The site on this PapB/FocB family fimbrial expression regulator from Escherichia coli poses a problem of mixed chemistry. Small and branched hydrocarbon side chains lie among polar and charged ones, across helices and an adjoining loop. A binder has to cover the greasy parts while giving partners to the polar groups it takes out of water.

Target sequence: MDDYVSVCWVEQKIKDGFIPGEMTDTHFNLLVALTTIYSEKVILALRLYLVDGYPRKDACERYNVSPGYFSVCLNRLDRTYRTARVLADYYFQV

Starting nanobody, numbered sequentially along the chain: QVQLVESGGGLVQAGGSLRLSCAASGSIASALWMGWYRQAPGKQRELVAAIYINGTKIYADSVKGRFTLSRDNAKNTVYLQMNSLKPEDTAVYYCNVLGYYDYWGQGTQVTVSS

A model of the two together, with the target as the first chain:
């Protein structure tokens, strides 16, 4: 409760990026399918982070993925996500 | 509308093999991904193996090296070859195809006796 201002800032930053463990299995699979990520290792690491909620250091270590390559692929997913959100406005009217 | 029919489950001794098939009533050539999940009693459904539209395959750590996923687009069928089966592989196996909708089969039981 004493962190209301901090929560607003964190929620805004998280809204512009991914929250570990919040992505559903189907949502993750959709995003990966829209990318050209071909590495099983990095897909499994991203899944451990985004779907299962493990720390990114643990995800990278478990699948032997460099932190830099992980970040590149995570950024690809984020760009795909943002593009899909905008694209949805053209298919669905609320 | 796509219907999925799993087959190939059953009872097998530890160390044995089974091949699961998932036949789709419609085209799966443009499916975004397809694969298998399993659910053991008292546990949550977990990913076993899947293939994305770009051809990339992923396997759960617990089955890697023992299970092989494949597909035949001409037959609209997804296969799971399960070798070196363990009692821990006992579960209901569900076929899942992500196409126009998120399609699920009704499940096939796999039981591995020790």
């Amino acid at each position: 409760m004493d962190d209301y201002v901090s929560v607003c800032w964190v929620e805004q930053k998280i809204k512009d990026g991914f929250i570990p463990g919040e992505m559903t299995d189907t949502h993750f699979n959709l995003l990966v399918a829209l990318t050209t990520i071909y590495s099983e290792k990095v897909i499994l690491a991203l899944r451990l982070y985004l779907v299962d909620g493990y720390p990114r250091k643990d995800a990278c270590e478990r699948y032997n993925v460099s932190p830099g390559y992980f970040s590149v692929c995570l950024n690809r997913l984020d760009r795909t996500y943002r593009t899909a959100r905008v694209l949805a406005d053209y298919y669905f009217q609320v | 509308q796509v219907q999925l029919v799993e087959s190939g489950g059953g009872l097998v001794q530890a160390g044995g093999s089974l091949r699961l098939s998932c036949a789709a009533s419609g085209s799966i050539a443009s499916a975004l991904w397809m694969g298998w999940y399993r659910q053991a009693p008292g546990k949550q459904r977990e990913l076993v193996a899947a293939i994305y539209i770009n051809g990339t395959k992923i396997y759960a750590d617990s089955v890697k090296g023992r299970f092989t996923l494949s597909r035949d687009n001409a037959k609209n069928t997804v296969y799971l070859q399960m070798n070196s089966l363990k009692p821990e592989d006992t579960a209901v196996y569900y076929c899942n195809v992500l196409g126009y909708y998120d399609y699920w089969g009704q499940g096939t039981q796999v039981t591995v006796s020790s």

All the structures and binding effects described here are predicted by computation, and none has been measured. Each candidate is made from the best design so far, the incumbent, and is compared with it.

The first candidate carries Y52W and N54P, both in the nanobody's CDR2. Tyr52 hydrogen-bonds to the target's Asn29 and rests against Asn29, Val32, Ala33 and Ile43, while Asn54 bonds to the backbone of target Ile37 and leans on Tyr38. The pair is predicted to bind far worse, with no reliable placement on the target. Tryptophan lacks the hydroxyl and proline lacks the side-chain amide, so either could be responsible.

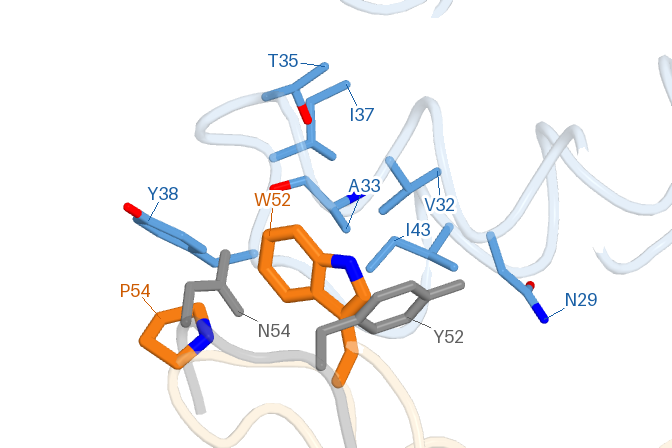
Y52W and N54P near target Asn29, Val32, Ile37 and Tyr38, with old side chains gray, new ones orange and target residues blue. Only one of the repeated predictions is pictured each time, with dashes for its possible hydrogen bonds; some don't hold up in repeat predictions, and the text doesn't count them.

Next comes D102N in CDR3, where the aspartate only grazes target Thr26. The swap is predicted to be tolerated, with no real change, and the starting design stays. The amide does hydrogen-bond to Thr26, but an exposed bond may gain little over the water it replaces.

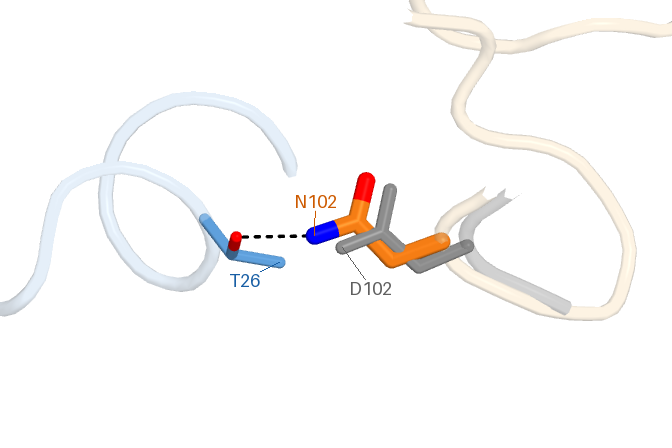
D102N beside target Thr26.

D102W replaces the same lightly engaged aspartate with tryptophan. The calculation strongly disfavors it and cannot settle on a complex. Since the old contact is so slight, the bulky indole is a likelier cause than anything lost with the carboxylate.

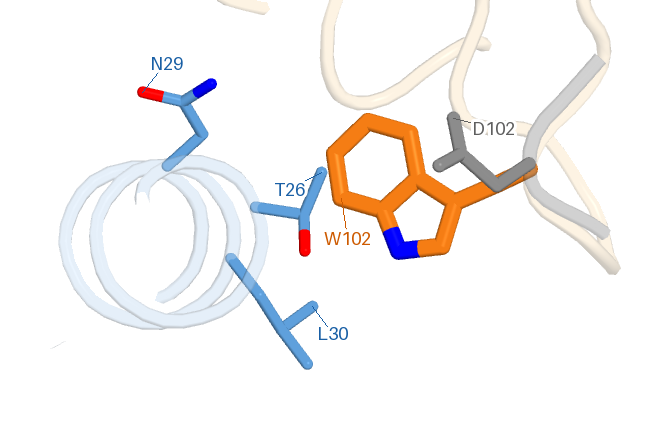
D102W with target Thr26, Asn29 and Leu30.

Y52D exchanges the CDR2 ring lying across target Asn29, Val32, Ala33 and Ile43 for a short acid. Predicted binding is far worse, and no dependable pose emerges. Aspartate would probably leave this largely nonpolar patch uncovered and put a charge beside it.

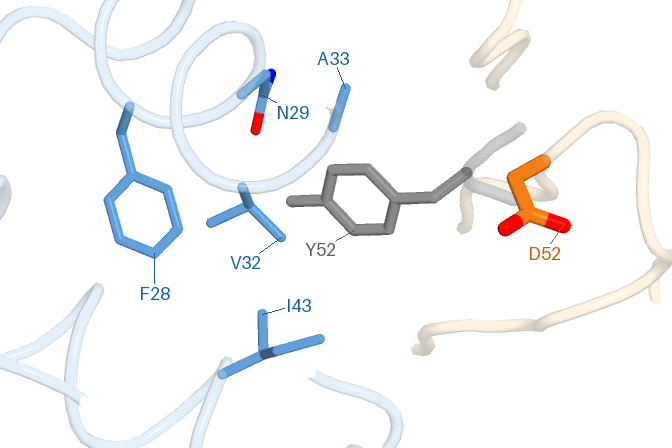
Y52D, laid onto the earlier design's pose, near target Asn29, Val32, Ala33 and Ile43.

Y101G and D102N come together in CDR3, where Tyr101 has no lasting contact with the target and Asp102 skims Thr26. This candidate is predicted to bind better and becomes the incumbent. Gly101 makes no steady contact either, Asn102 only brushes Thr26, and Tyr52 loses its bond to target Asn29, so the contacts do not explain the gain. Because D102N alone is neutral, the glycine seems to matter, alone or with the asparagine, perhaps by changing how the loop can bend.

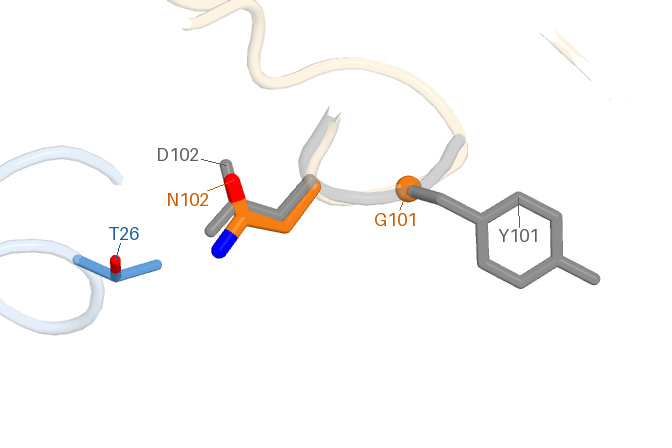
Y101G and D102N with target Thr26.

On that background come Y59I and L98I. Tyr59 in CDR2 bonds to target Glu40 through its own backbone, and Leu98 in CDR3 sits against target Thr26 and Leu30. The combination is predicted to be very damaging. The backbone bond survives, while Ile98 keeps Leu30 but no longer reaches Thr26. Branching nearer the backbone may fit less well at 98, though the loss of the ring at 59 could matter as much.

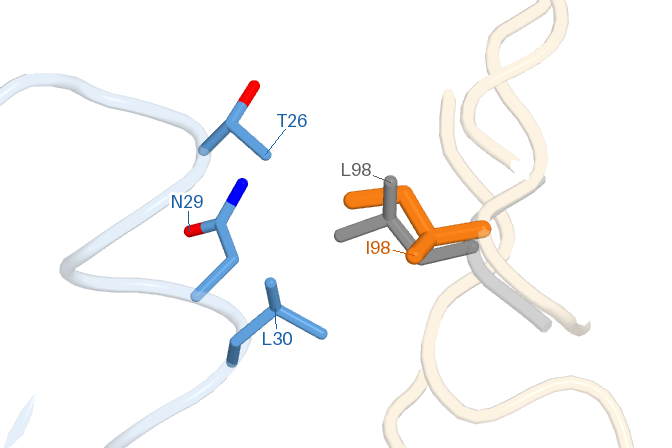
L98I against target Thr26, Asn29 and Leu30.

N54E and T56S alter the CDR2 residues that meet the target's loop. Asn54 bonds to the Ile37 backbone, Thr56 in this incumbent bonds to the Tyr38 backbone, and both touch Tyr38. The calculation heavily disfavors the pair and finds no convincing binding mode. Glutamate cannot donate a hydrogen bond as the amide can, and serine gives up a methyl group; their effects cannot be separated here.

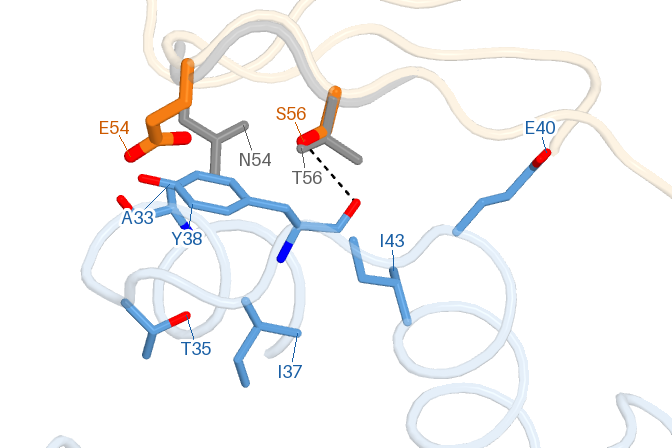
N54E and T56S near target Ile37, Tyr38 and Glu40.

T56Y replaces that same threonine against target Tyr38, while N102K changes the asparagine at the fringe of Thr26. This candidate is predicted to bind much worse, and its position on the target is uncertain. A ring may crowd the loop, or the long, charged lysine may be unwelcome at the edge of the site.

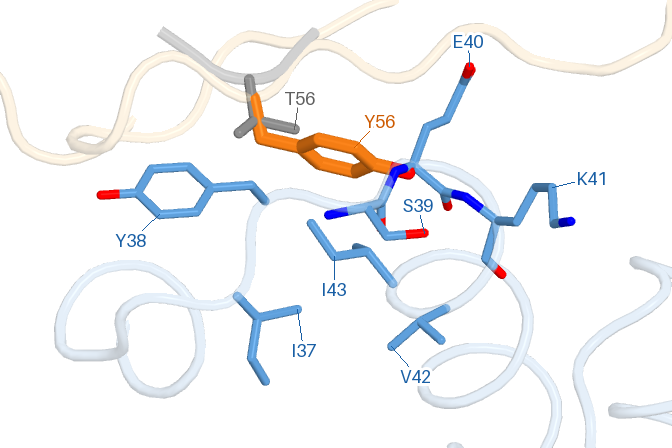
T56Y, laid onto the earlier design's pose, by target Ile37, Tyr38 and Glu40.

L98F puts an aromatic ring in place of the CDR3 leucine that touches target Thr26 and Leu30. The swap is predicted to be advantageous, and Phe98 joins Gly101 and Asn102 in the incumbent. It keeps both partners, and the nanobody's Trp33 now reaches them too. Tyr52 regains its bond to Asn29, although Thr56 loses its bond to the Tyr38 backbone. The ring plausibly reseats the binder against this helix.

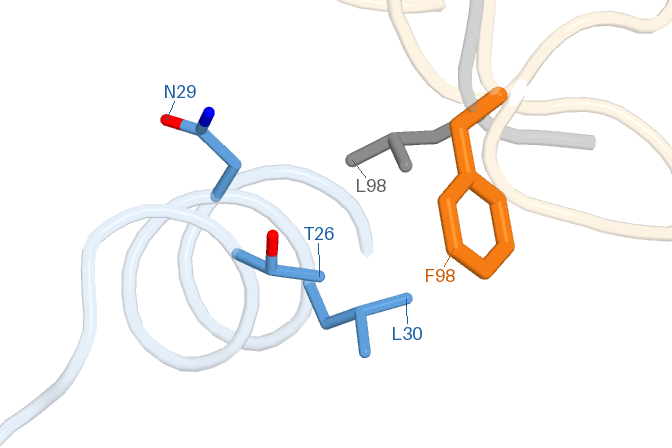
L98F with target Thr26, Asn29 and Leu30.

I58A and N102S both shorten side chains. Ile58 in CDR2 lies against target Glu40, Ile43 and Leu44, and Asn102 now hydrogen-bonds to Thr26. Together they are predicted to be severely damaging, leaving no trustworthy complex. A hollow over Ile43 and Leu44 is a plausible cause, but the serine may contribute.

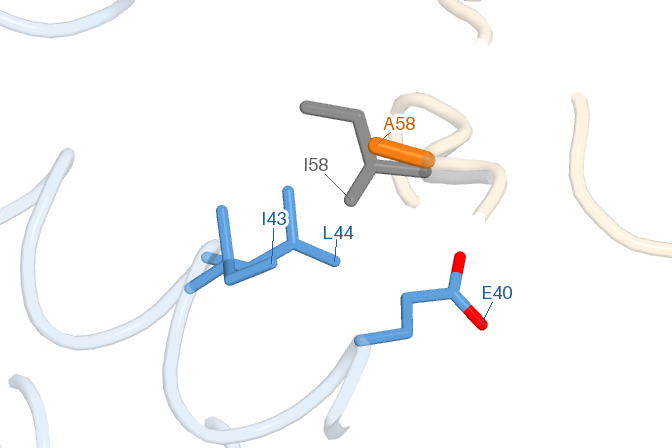
I58A, laid onto the earlier design's pose, facing target Glu40, Ile43 and Leu44.

Y52G with F98A removes the ring over target Asn29, Val32, Ala33 and Ile43 along with the one over Thr26 and Leu30. Binding is predicted to be far worse, with no well-defined pose. Much of the nonpolar cover for that helix presumably goes with them.

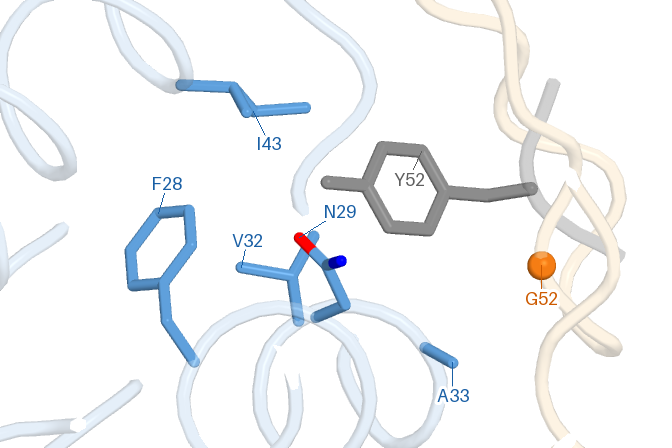
Y52G near target Asn29, Val32, Ala33 and Ile43.

Y59P changes the residue whose backbone bonds to target Glu40, and F98Y adds a hydroxyl to the ring beside Thr26 and Leu30. The candidate is strongly disfavored by the calculation, which fails to dock it convincingly. Proline has no backbone NH to offer a carboxylate, and the hydroxyl may sit poorly near Leu30. Either could account for the result.

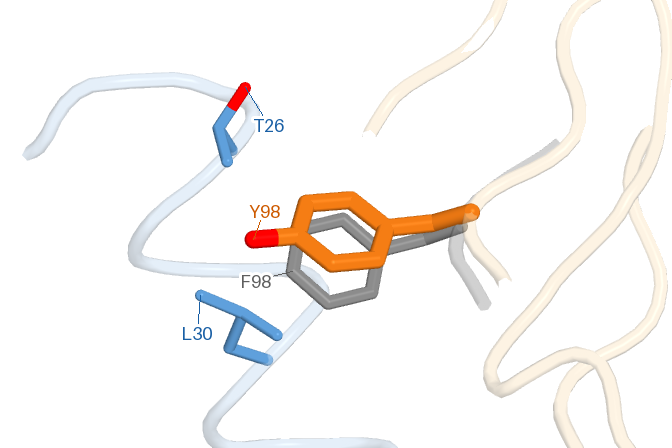
F98Y beside target Thr26 and Leu30.

Y52G then appears alone, deleting the side chain that bonds to target Asn29 and covers the neighboring hydrophobic patch. It is predicted to bind far worse, again without a reliable placement. This swap is therefore enough to explain the earlier result with F98A, and the cost of that alanine remains unknown.

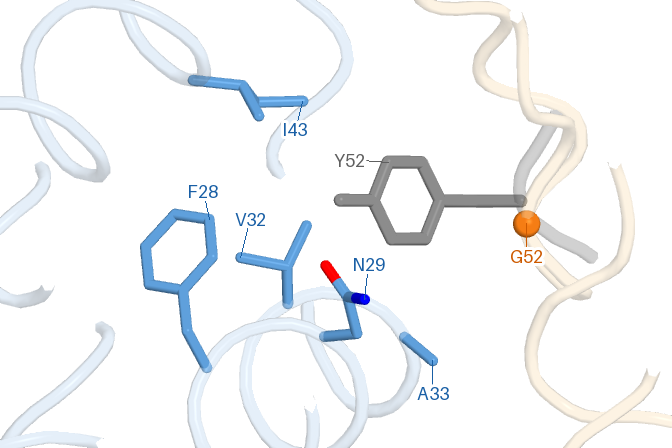
Y52G with target Phe28, Asn29, Val32, Ala33 and Ile43.

L32V shortens a CDR1 leucine in glancing contact with target Leu30 and Ala33, and Y59H changes the ring at the residue bonded to Glu40. The predicted damage is large. Both positions keep their contacts, and the visible loss is Ile58 parting from target Leu44, which seems too little to explain it. Tyr59 or Leu32 may help to shape the binder itself.

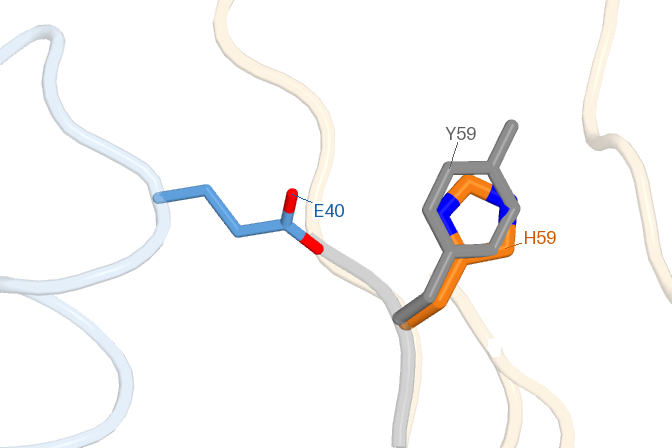
Y59H next to target Glu40.

Y52E and T56V replace the tyrosine across target Asn29, Val32, Ala33 and Ile43 and the threonine against Tyr38. The calculation disfavors them by a wide margin and yields no credible complex. Glutamate probably suits the nonpolar patch as poorly as aspartate, but the valine's share cannot be judged.

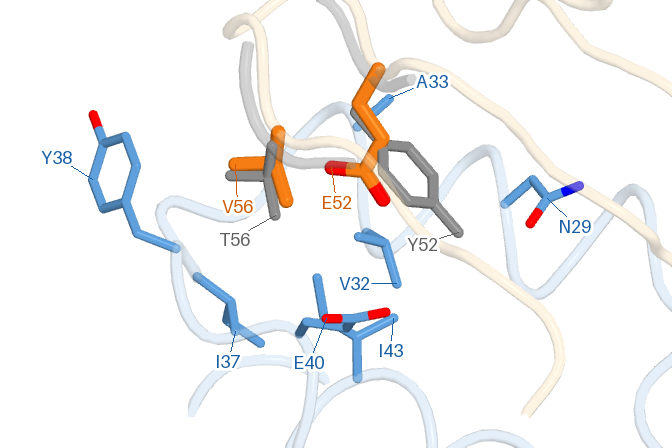
Y52E and T56V, laid onto the earlier design's pose, near target Asn29, Val32, Tyr38 and Ile43.

N54Y is paired with N102T. Asn54 holds the target's Ile37 backbone and touches Tyr38, and Asn102 bonds to Thr26. This candidate is predicted to bind much worse. Tyr54 actually engages more of the target, bonding to the backbones of Val32 and Ile37 and lying along Ala33, Thr36, Ile37 and Tyr38, and Thr56 recovers its backbone bond. However, Thr102 and Trp33 lose Thr26, Tyr52 loses its bond to Asn29, and framework Leu47 leaves target Arg47. The local gains may come at the price of shifting the whole binder.

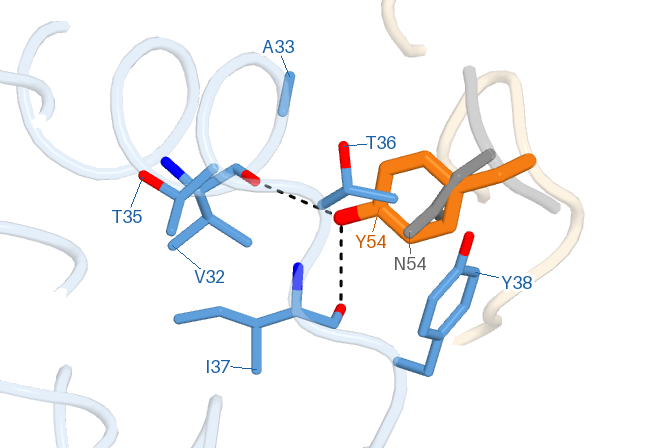
N54Y among target Val32, Ala33, Thr36, Ile37 and Tyr38.

N102Y alone exchanges the amide bonded to target Thr26 for a phenol. Predicted binding is worse, though by less than in the other setbacks. The tyrosine both bonds to Thr26 and presses against it, so the contacts offer no explanation. As with tryptophan, a large ring may simply suit this position poorly.

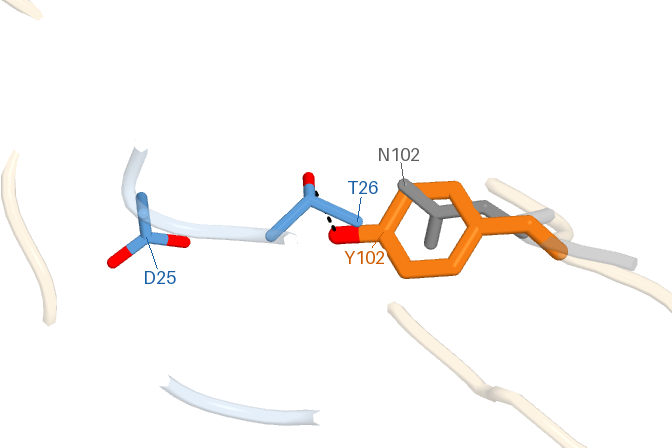
N102Y by target Asp25 and Thr26.

W33F shrinks the CDR1 ring that touches target Thr26, Asn29 and Leu30, while F98L restores leucine against Thr26 and Leu30. The calculation favors this candidate, and it becomes the incumbent. Phe33 touches only Asn29, and Leu98 keeps both partners. The design differs from the earlier Gly101/Asn102 incumbent only by W33F, so that swap appears helpful when 98 is leucine. Positions 33 and 98 face the same stretch of helix, and their best sizes may depend on each other.

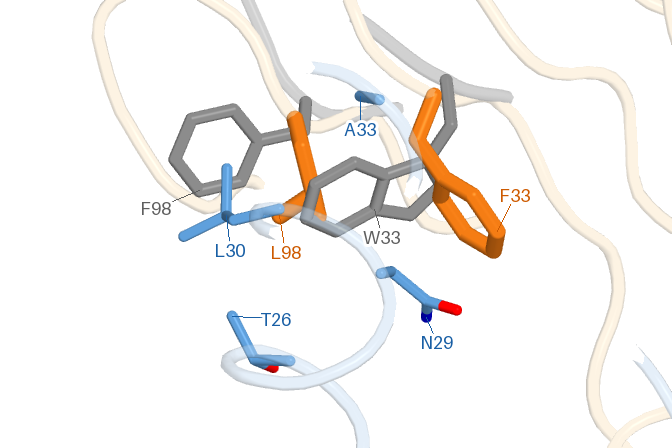
W33F and F98L with target Thr26, Asn29, Leu30 and Ala33.

This design, carrying W33F, Y101G and D102N, is the best overall. It is predicted to bind far better than the start, although the modelled interface is only moderately certain.

Final nanobody: QVQLVESGGGLVQAGGSLRLSCAASGSIASALFMGWYRQAPGKQRELVAAIYINGTKIYADSVKGRFTLSRDNAKNTVYLQMNSLKPEDTAVYYCNVLGYGNYWGQGTQVTVSS

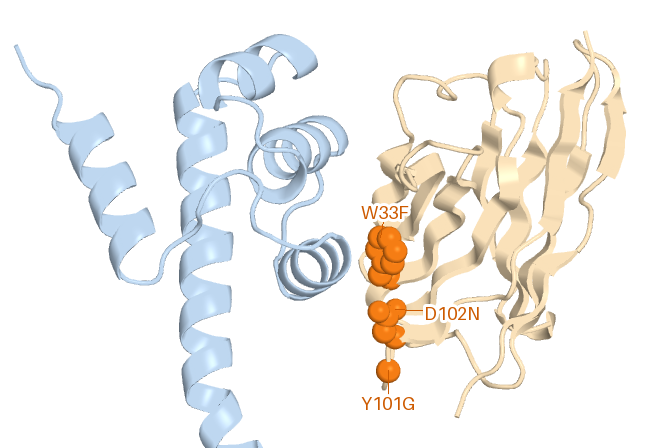
The final complex, with the target pale blue, the binder pale orange and the side chains that differ from the start as orange spheres.

For this target, the predictions favor keeping the nanobody's Tyr52, with a ring to cover Val32, Ala33 and Ile43 and a hydrogen bond to Asn29; an acid or glycine there is heavily penalized. They also support compact, polar Asn54 and Thr56 at the Ile37–Tyr38 loop, hydrophobic Ile58 over Ile43 and Leu44, and Tyr59 with its backbone available to Glu40, although these are only ever changed in pairs of swaps. The framework supplies further modelled contacts that no candidate tests: Tyr37 bonds to target Asp25 and Asn29, Leu47 meets Arg47, Asp61 pairs with Arg62 and bonds to Tyr63, and Lys64 forms a salt bridge with Glu40.

Along the target's Thr26, Asn29 and Leu30, the calculation prefers an aromatic at binder position 33 and a hydrophobic side chain at 98, with Phe33 and Leu98 the best pairing tried. It favors glycine at 101 alongside asparagine at 102, and argues against large rings at 102. Extra contacts alone are a poor guide here, since the favored design comes from trimming bulk in CDR1 and CDR3 while leaving CDR2 intact.